# Fitting a helical minibinder to a Campylobacter WG repeat protein

How does a helix grip a surface made mostly of loops, where oily side chains sit right beside charged ones? Covering hydrophobic groups is generally favorable, but burying a charge without a partner is costly. That is the problem posed by this site on a WG repeat-containing protein from Campylobacter, here facing a 74-residue minibinder.

The target sequence, which may be one domain of the protein: MDKSGKFILDPIFDYTLGFSENIAGINLNEKWGFIDKNGEIIINPIFDNVSNFKENLASVKINGKYGFIDKNGKFAIKPIFDKVYSFNQGIAKVKLNEKWGLIDKNGNFIVEPIFDDIDYY

The starting binder: DESISEEIIEVIREIMQLLKNSKDKKLKKFVIYIILLYMTSGADAEEFLKILKKMRKELKKNNGKDKGDDDEEQ

A model of the two together, with the target as the first chain:
């Protein structure tokens, strides 16, 4: 009997982020998803990278781009960014076309990333 | 009256509007850098808002001087 060598170990987690806002990121077969406090998968492992949930949103990477999902796994902000940071105080730092900006929780720019680098900021 | 996050966003938007027509590239870069630094530094929201309000106040004074003096002397 190897309770760990089949289902219980393999389908549970290769890696896990700690719980944040009652949800934890888990990595299974090199994809990230999320579980609840009972260990039940609530967001299937389909993402290449995730953050913890903060302010009800988590950053996720899929198809080479970052976006943000809600706790139901639905995109609140579609994956268009090259890099993102977690929301803090309703604002997230994001990178688009190699330039940094700030967005609100609806994905609207507060500080726009401009094509012509630092000359416009 | 409003959440502090909404006030922070509003003040940042006002700052960005005040910077929109500025020809002082160093000032623009400095202001944006400070905003980004505070976003990533873990500073509490009230301290961040206080700094943003000081920036807004100084930028309003500079815009008044730019209109009264000369906007081409960088």
């Amino acid at each position: 009997m190897d309770k760990s060598g089949k289902f219980i170990l393999d389908p549970i987690f290769d890696y896990t982020l700690g719980f944040s806002e009652n949800i934890a990121g888990i990595n299974l077969n090199e994809k990230w998803g999320f579980i609840d406090k009972n260990g039940e998968i609530i967001i299937n492992p389909i993402f290449d990278n995730v953050s913890n949930f903060k302010e009800n949103l988590a950053s996720v990477k899929i198809n080479g781009k970052y976006g943000f999902i809600d706790k139901n796994g639905k995109f609140a902000i579609k994956p268009i960014f090259d890099k993102v940071y977690s929301f803090n105080q309703g604002i997230a730092k994001v990178k688009l076309n190699e330039k940094w900006g700030l967005i609100d929780k609806n994905g609207n720019f507060i500080v726009e990333p401009i094509f012509d680098d630092i000359d416009y900021y | 009256d409003e959440s502090i996050s909404e006030e922070i966003i509003e003040v940042i938007r006002e700052i960005m509007q005040l910077l929109k027509n500025s020809k002082d590239k160093k000032l623009k870069k400095f202001v944006i850098y400070i905003i980004l630094l505070y976003m990533t530094s873990g500073a509490d929201a009230e301290e961040f808002l206080k700094i943003l309000k000081k920036m807004r106040k100084e930028l309003k004074k500079n815009n008044g001087k730019d209109k009264g003096d000369d906007d081409e002397e960088q």

All structures here are computed, and so is every verdict on whether binding rises, falls or holds steady. Each design makes one or more replacements in the working design, the best binder so far, and is compared with it.

1. Q: What does K25A/K28G do in the binder's second helix? A: Predicted affinity stays about the same. Neither lysine has a steady contact with the target, and neither do the alanine and glycine that replace them, so there is little at the interface to lose. The starting binder remains the working design.

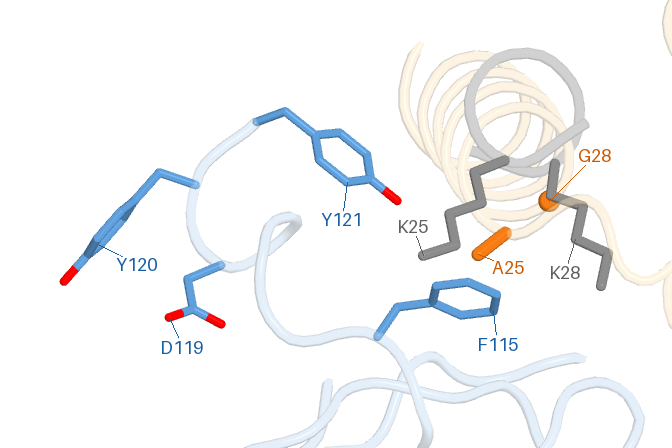
K25A/K28G near target Phe115, Asp119, Tyr120 and Tyr121, with old side chains in gray, new ones in orange and target residues in blue. Here and below, any dashes link polar atoms that lie close in one sampled model; the discussion ignores those that don't recur across predictions.

2. Q: How does L37K/M39L fare, further along that helix? A: Predicted affinity increases, and both replacements are kept. Binder position 37 makes no steady contact before or after. Leu39 rests against target Ile91 and Leu102, as methionine did, and adds packing and a backbone hydrogen bond with target Asn88. The branched leucine may seat the helix better, though Lys37 could also contribute.

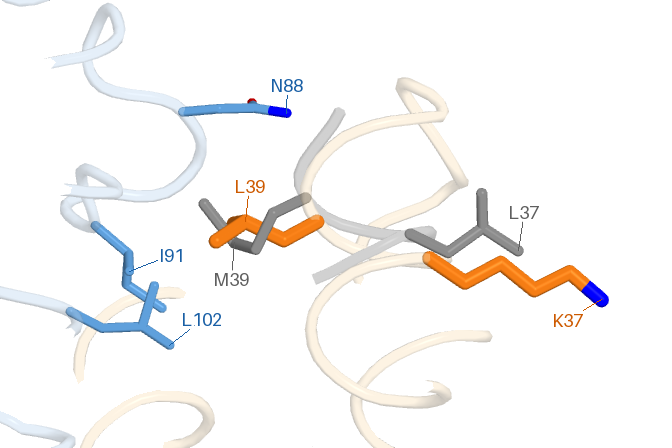
L37K/M39L, with target Asn88, Ile91 and Leu102.

3. Q: What happens with I12K in the first helix? A: The design scores far below the working design and is dropped. Binder Ile12 lies against target Ile110, while the lysine version has no reliable modelled placement. The likely cause is a charge forced into a hydrophobic contact.

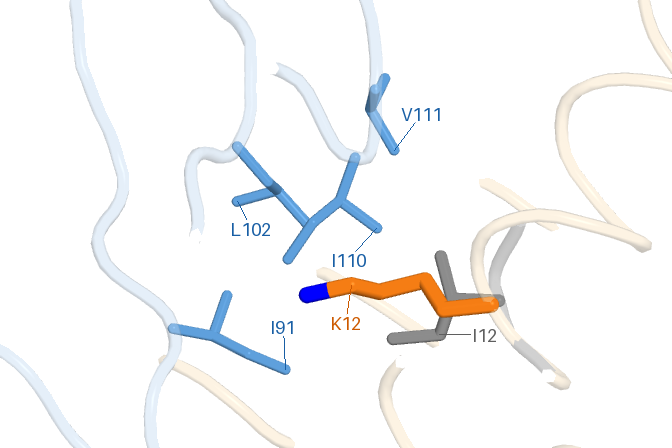
I12K overlaid on the earlier design's pose, with target Ile91, Leu102, Ile110 and Val111.

4. Q: What about I12E/R13K? A: Predicted affinity decreases sharply, and the binder's position is again uncertain. The original Ile12 and Arg13 both touch target Ile110, and Arg13 also forms a salt bridge with target Asp104. Lysine preserves that positive charge, so suspicion falls on Glu12, although the effects are not separated. The pair is discarded.

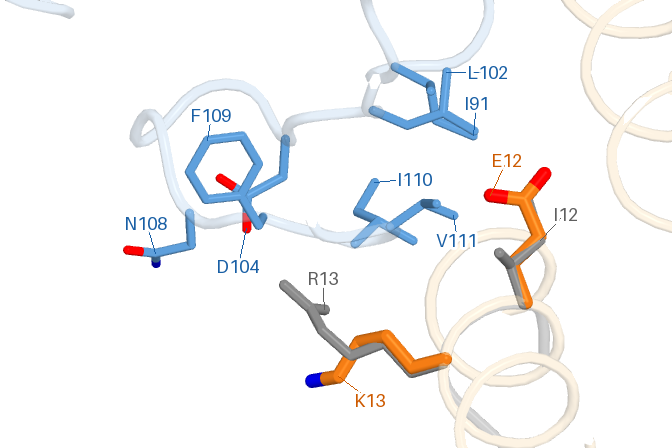
I12E/R13K overlaid on the earlier design's pose, with target residues including Asp104, Ile110 and Val111.

5. Q: What follows from L36E in the second helix? A: Predicted affinity barely moves. Binder Leu36 leans on target Lys93, and glutamate keeps that contact while adding a salt bridge. Meanwhile, binder Tyr33 loses touch with target Tyr121. That loss, or the cost of stripping water from the charges, may cancel the gain. Leu36 stays.

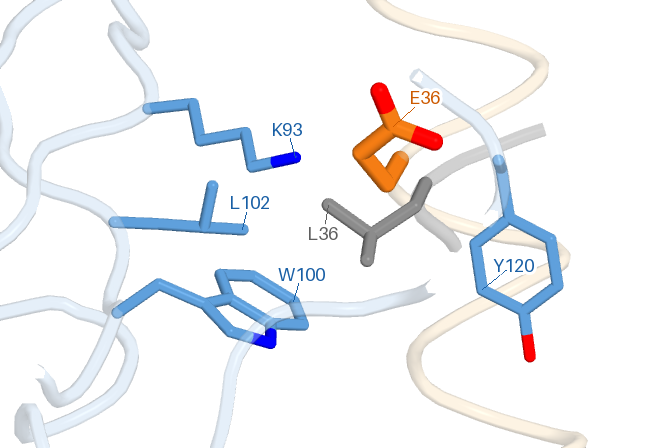
L36E, with target Lys93, Trp100, Leu102 and Tyr120.

6. Q: Where does R13S/L39M land? A: It scores below the working design and is set aside. Binder Ser13 cannot form the salt bridge to target Asp104 and only grazes target Ile110. The restored Met39 still covers target Ile91 and Leu102 but gives up both interactions with Asn88. Either loss could account for the result.

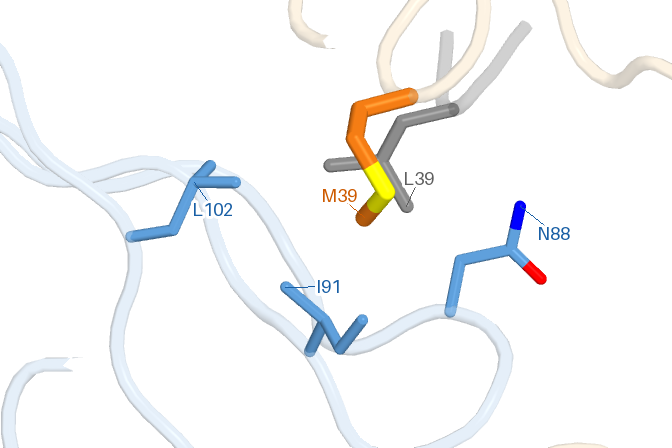
L39M, with target Asn88, Ile91 and Leu102.

7. Q: What comes of S5T/I35F, one replacement in each of the first two helices? A: Predicted affinity decreases, so neither is retained. Binder Ser5 packs against target Gln89 and hydrogen-bonds to its backbone, whereas threonine merely brushes Gln89 and Gly90. Phe35 makes fuller contact than isoleucine did, reaching target Leu102 and Val111, but binder Leu39 stops packing against target Asn88. The ring may gain its contacts at a neighbor's expense.

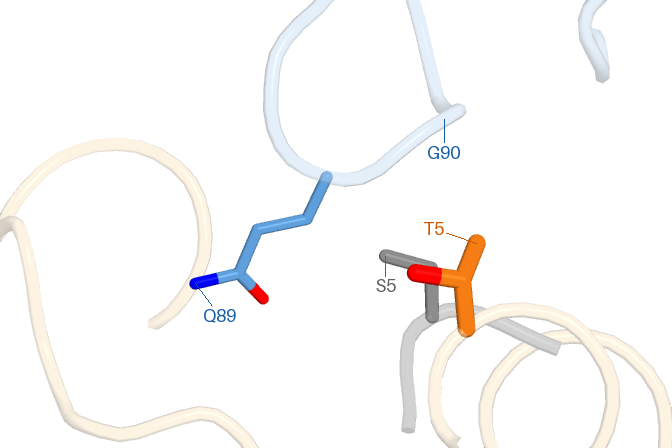
S5T, with target Gln89 and Gly90.

8. Q: What is the effect of A43M, in a binder loop? A: It scores above the working design and takes its place. Neither alanine nor methionine steadily touches the target, so no direct contact explains this. Elsewhere, binder Ile9 gains target Gly90 and binder Tyr38 gains target Gln89, while Ser5 loses its hydrogen bond. A small adjustment in how the helices sit is one possibility.

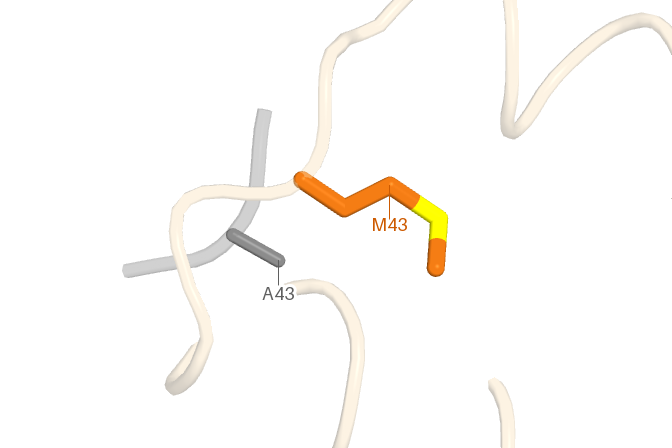
A43M, with no target residue close enough to be drawn.

9. Q: How does the binder respond to T40H in the second helix? A: Predicted affinity is essentially unchanged, and Thr40 stays. Threonine has no steady partner, while histidine meets the ring of target Tyr121. Binder Arg13 also gains a hydrogen bond to the backbone of target Phe109, and binder Tyr33 reaches target Tyr120. Extra contacts do not guarantee a better prediction.

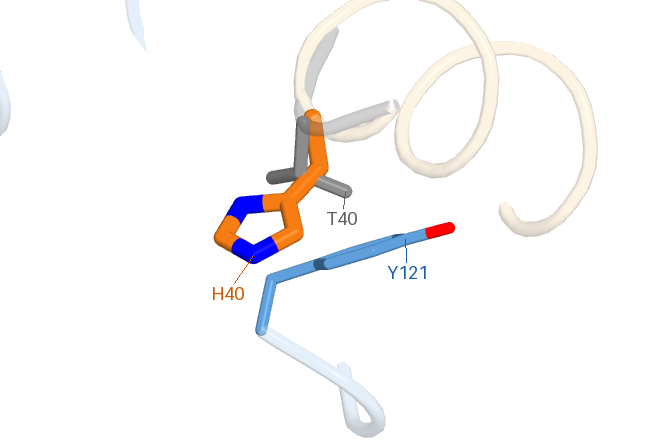
T40H, with target Tyr121.

10. Q: What does I9L/R13E do to the first helix? A: Predicted affinity decreases steeply, no dependable pose emerges, and the pair is rejected. Binder Ile9 had fitted against target Gly90, Ile91 and Ile110, a fit that leucine's different branching might disturb. Glu13 puts a negative charge where arginine paired with target Asp104. Repulsion is plausible, but the blame cannot be divided.

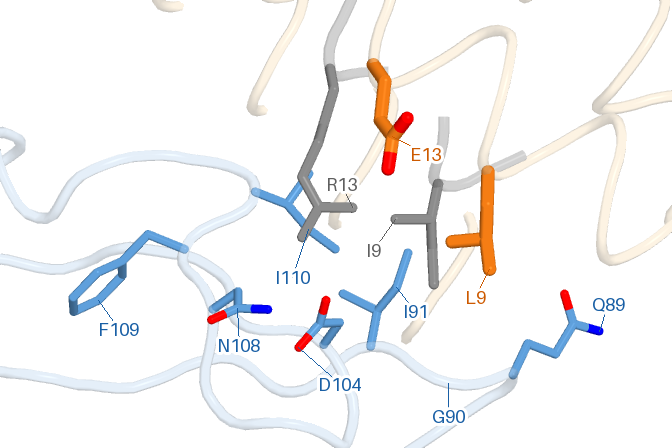
I9L/R13E, with target residues including Gly90, Ile91, Asp104 and Ile110.

11. Q: And R13Q/K29V? A: This design falls far below the working design, again without a trustworthy pose, and is abandoned. Glutamine lacks the charge that binder Arg13 offers target Asp104. Valine is much shorter than binder Lys29, which lies against target Phe115, and it suits a helix less well. Two separate parts of the interface may be weakened at once.

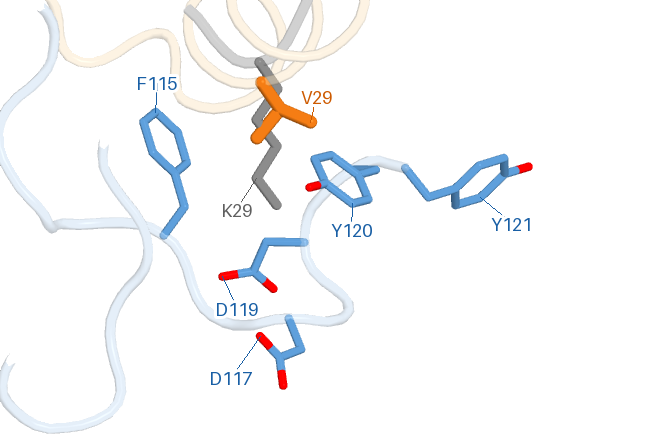
K29V, with target Phe115, Asp117, Asp119, Tyr120 and Tyr121.

12. Q: How does S5Q/K28M compare? A: Predicted affinity increases, making this the working design. Binder Ser5 had only a marginal contact with target Gln89, and the longer glutamine both packs against it and hydrogen-bonds to it. Met28 settles onto target Phe115, which lysine scarcely reached. Binder Arg13, Tyr33 and Leu39 also pick up target Phe109, Tyr120 and Gln89, respectively. Both replacements suit their partners chemically, and either may drive the gain.

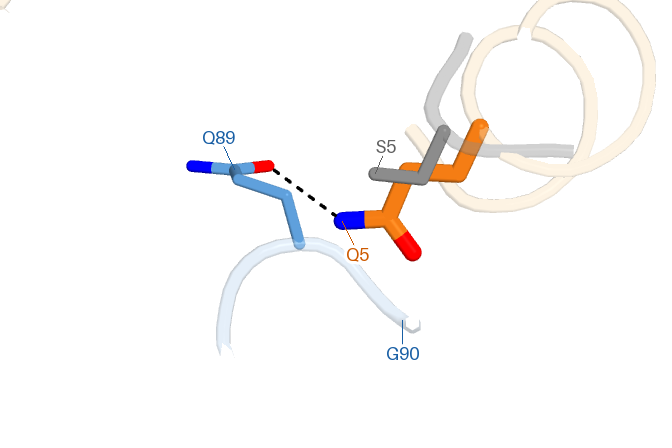
S5Q, with target Gln89 and Gly90.

13. Q: What results from I32T/T40H in the second helix? A: The pair scores above the working design and is carried forward. Binder Ile32 touched target Val111, Phe115 and Ile118; the smaller threonine keeps Ile118 and trades the others for Leu102. His40 only skims target Tyr121, as threonine skimmed Tyr120. Binder Met28 gains target Ile114, and Tyr33 gains target Tyr121. Because T40H alone was neutral earlier, Thr32 may be letting the helix resettle, but it is never tested by itself.

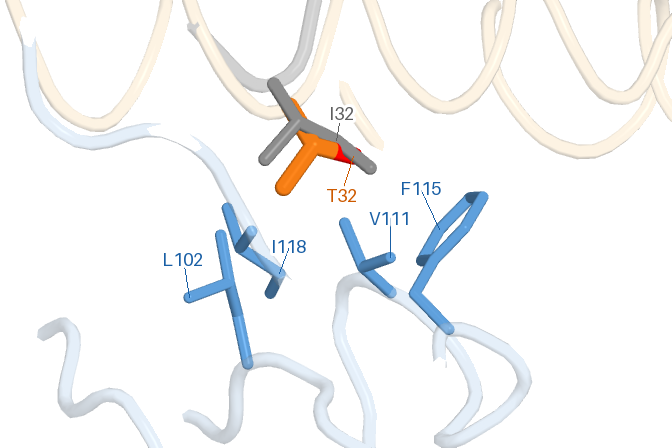
I32T, with target Leu102, Val111, Phe115 and Ile118.

14. Q: What happens with the neighboring replacements M28L/K29A? A: Predicted affinity decreases by a large margin, and both are dropped. Binder Leu28 preserves methionine's contact with target Ile114. Ala29 still touches target Phe115 but loses lysine's salt bridge to target Asp117. Binder Thr32 also moves from target Leu102 and Ile118 to Phe115, while Ile9 gains target Gly90. The missing charge pair and the altered packing are both reasonable suspects.

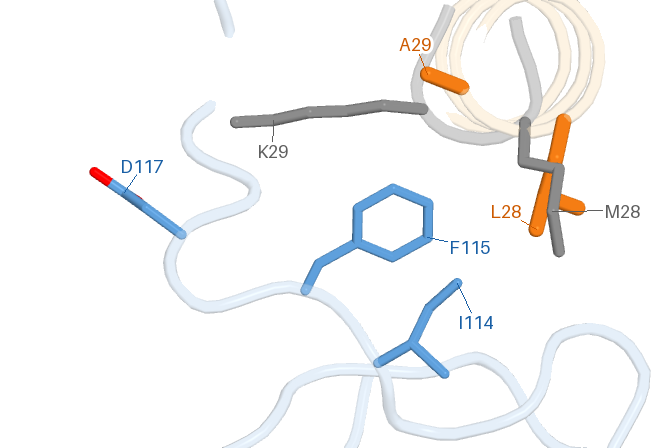
M28L/K29A, with target Ile114, Phe115 and Asp117.

15. Q: How does R13K/Y33K perform? A: It scores about level with the working design, which stands. Binder Lys13 keeps the salt bridge to target Asp104 and the contact with Ile110, losing the hydrogen bond to Phe109. Binder position 33 switches from target Tyr121 to Ile118, and new contacts include a hydrogen bond from binder His40 to target Tyr120. Lysine seems adequate at 13, which points further toward Glu12 as the trouble in design 4.

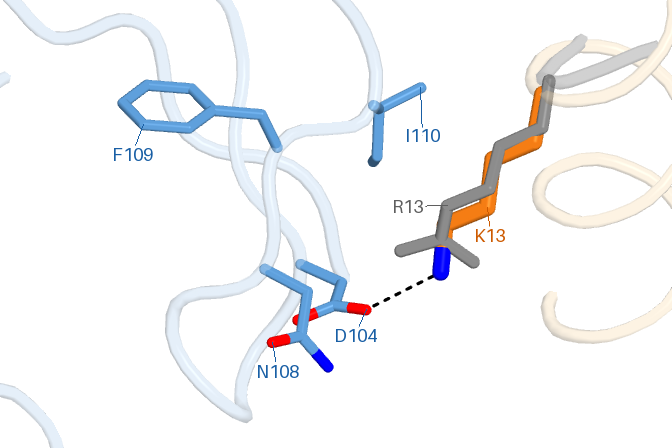
R13K, with target Asp104, Asn108, Phe109 and Ile110.

16. Q: What does I35F/L39Q bring to the second helix? A: Predicted affinity decreases, and the pair is not adopted. Binder Phe35 adds target Ile91 to its Leu102 contact. Gln39 still touches Ile91 and has a hydrogen bond to the target's Asn88 backbone, but loses Gln89. Binder Tyr38 also loses its packing and hydrogen bond with target Gln89. New contacts with target Lys93, Val111 and Tyr121 apparently fail to compensate.

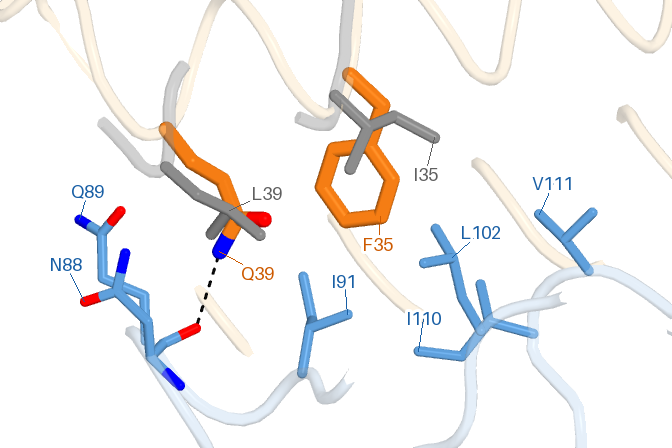
I35F/L39Q, with target residues including Asn88, Gln89, Ile91 and Leu102.

17. Q: What is the outcome of I35F/L36R? A: It scores below the working design and is not kept. The binder shifts on the target: position 35 leaves target Leu102 for Lys93, Ile118 and Asp119, and position 36 leaves target Ile118 and Tyr120 for Tyr121. Binder Met28, Lys29 and Thr32 lose their packing against target Ile114, Phe115 and Leu102, respectively, although new contacts form nearby. The two larger side chains may not fit the earlier arrangement.

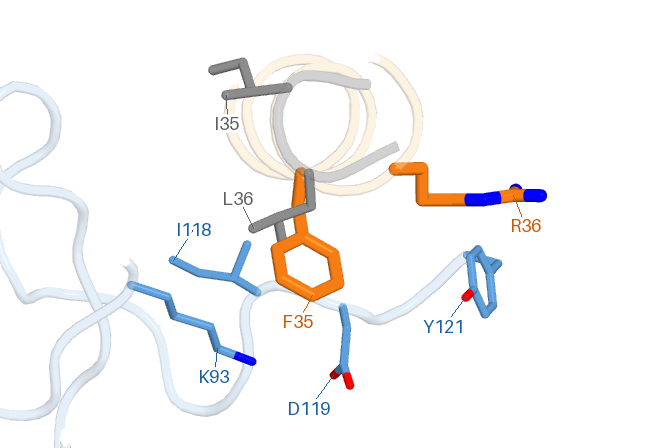
I35F/L36R with the old binder overlaid on the new pose, showing target Lys93, Ile118, Asp119 and Tyr121.

The best overall is design 13, which carries S5Q/K28M/I32T/L37K/M39L/T40H/A43M. Its predicted affinity is far above that of the starting binder, and its interface is modelled with confidence.

Its sequence: DESIQEEIIEVIREIMQLLKNSKDKKLMKFVTYIILKYLHSGMDAEEFLKILKKMRKELKKNNGKDKGDDDEEQ

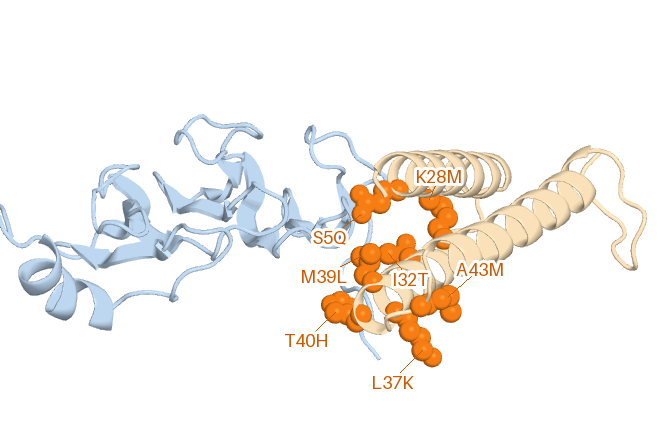
The whole final complex, with the target in pale blue, the binder in pale orange and side chains that differ from the start as orange spheres.

So what does this target want? The predictions favor hydrophobic packing flanked by matched charges. On the binder's first helix, Ile9, Ile12 and Met16 cover the target's Ile91, Ile110 and Val111. Binder position 13 appears to need a positive side chain, arginine or lysine, facing target Asp104, and binder Gln5 has the length to reach target Gln89.

On the second helix, the favored arrangement puts Met28 against target Ile114, Lys29 across target Phe115 to Asp117, and the small Thr32 against target Leu102 and Ile118. Binder Ile35 and Leu39 cover target Leu102 and Ile91, with Leu39 and Tyr38 adding hydrogen bonds to target Asn88 and Gln89. Binder positions 33, 36 and 40 look more tolerant, and methionine is favored at 43 despite making no steady contact.

The predictions argue most directly against a charge at binder position 12. They also discourage removing the positive charge at 13, shortening Lys29 or placing phenylalanine at 35. Every design with one of those changes scores lower, though each also carries a second replacement.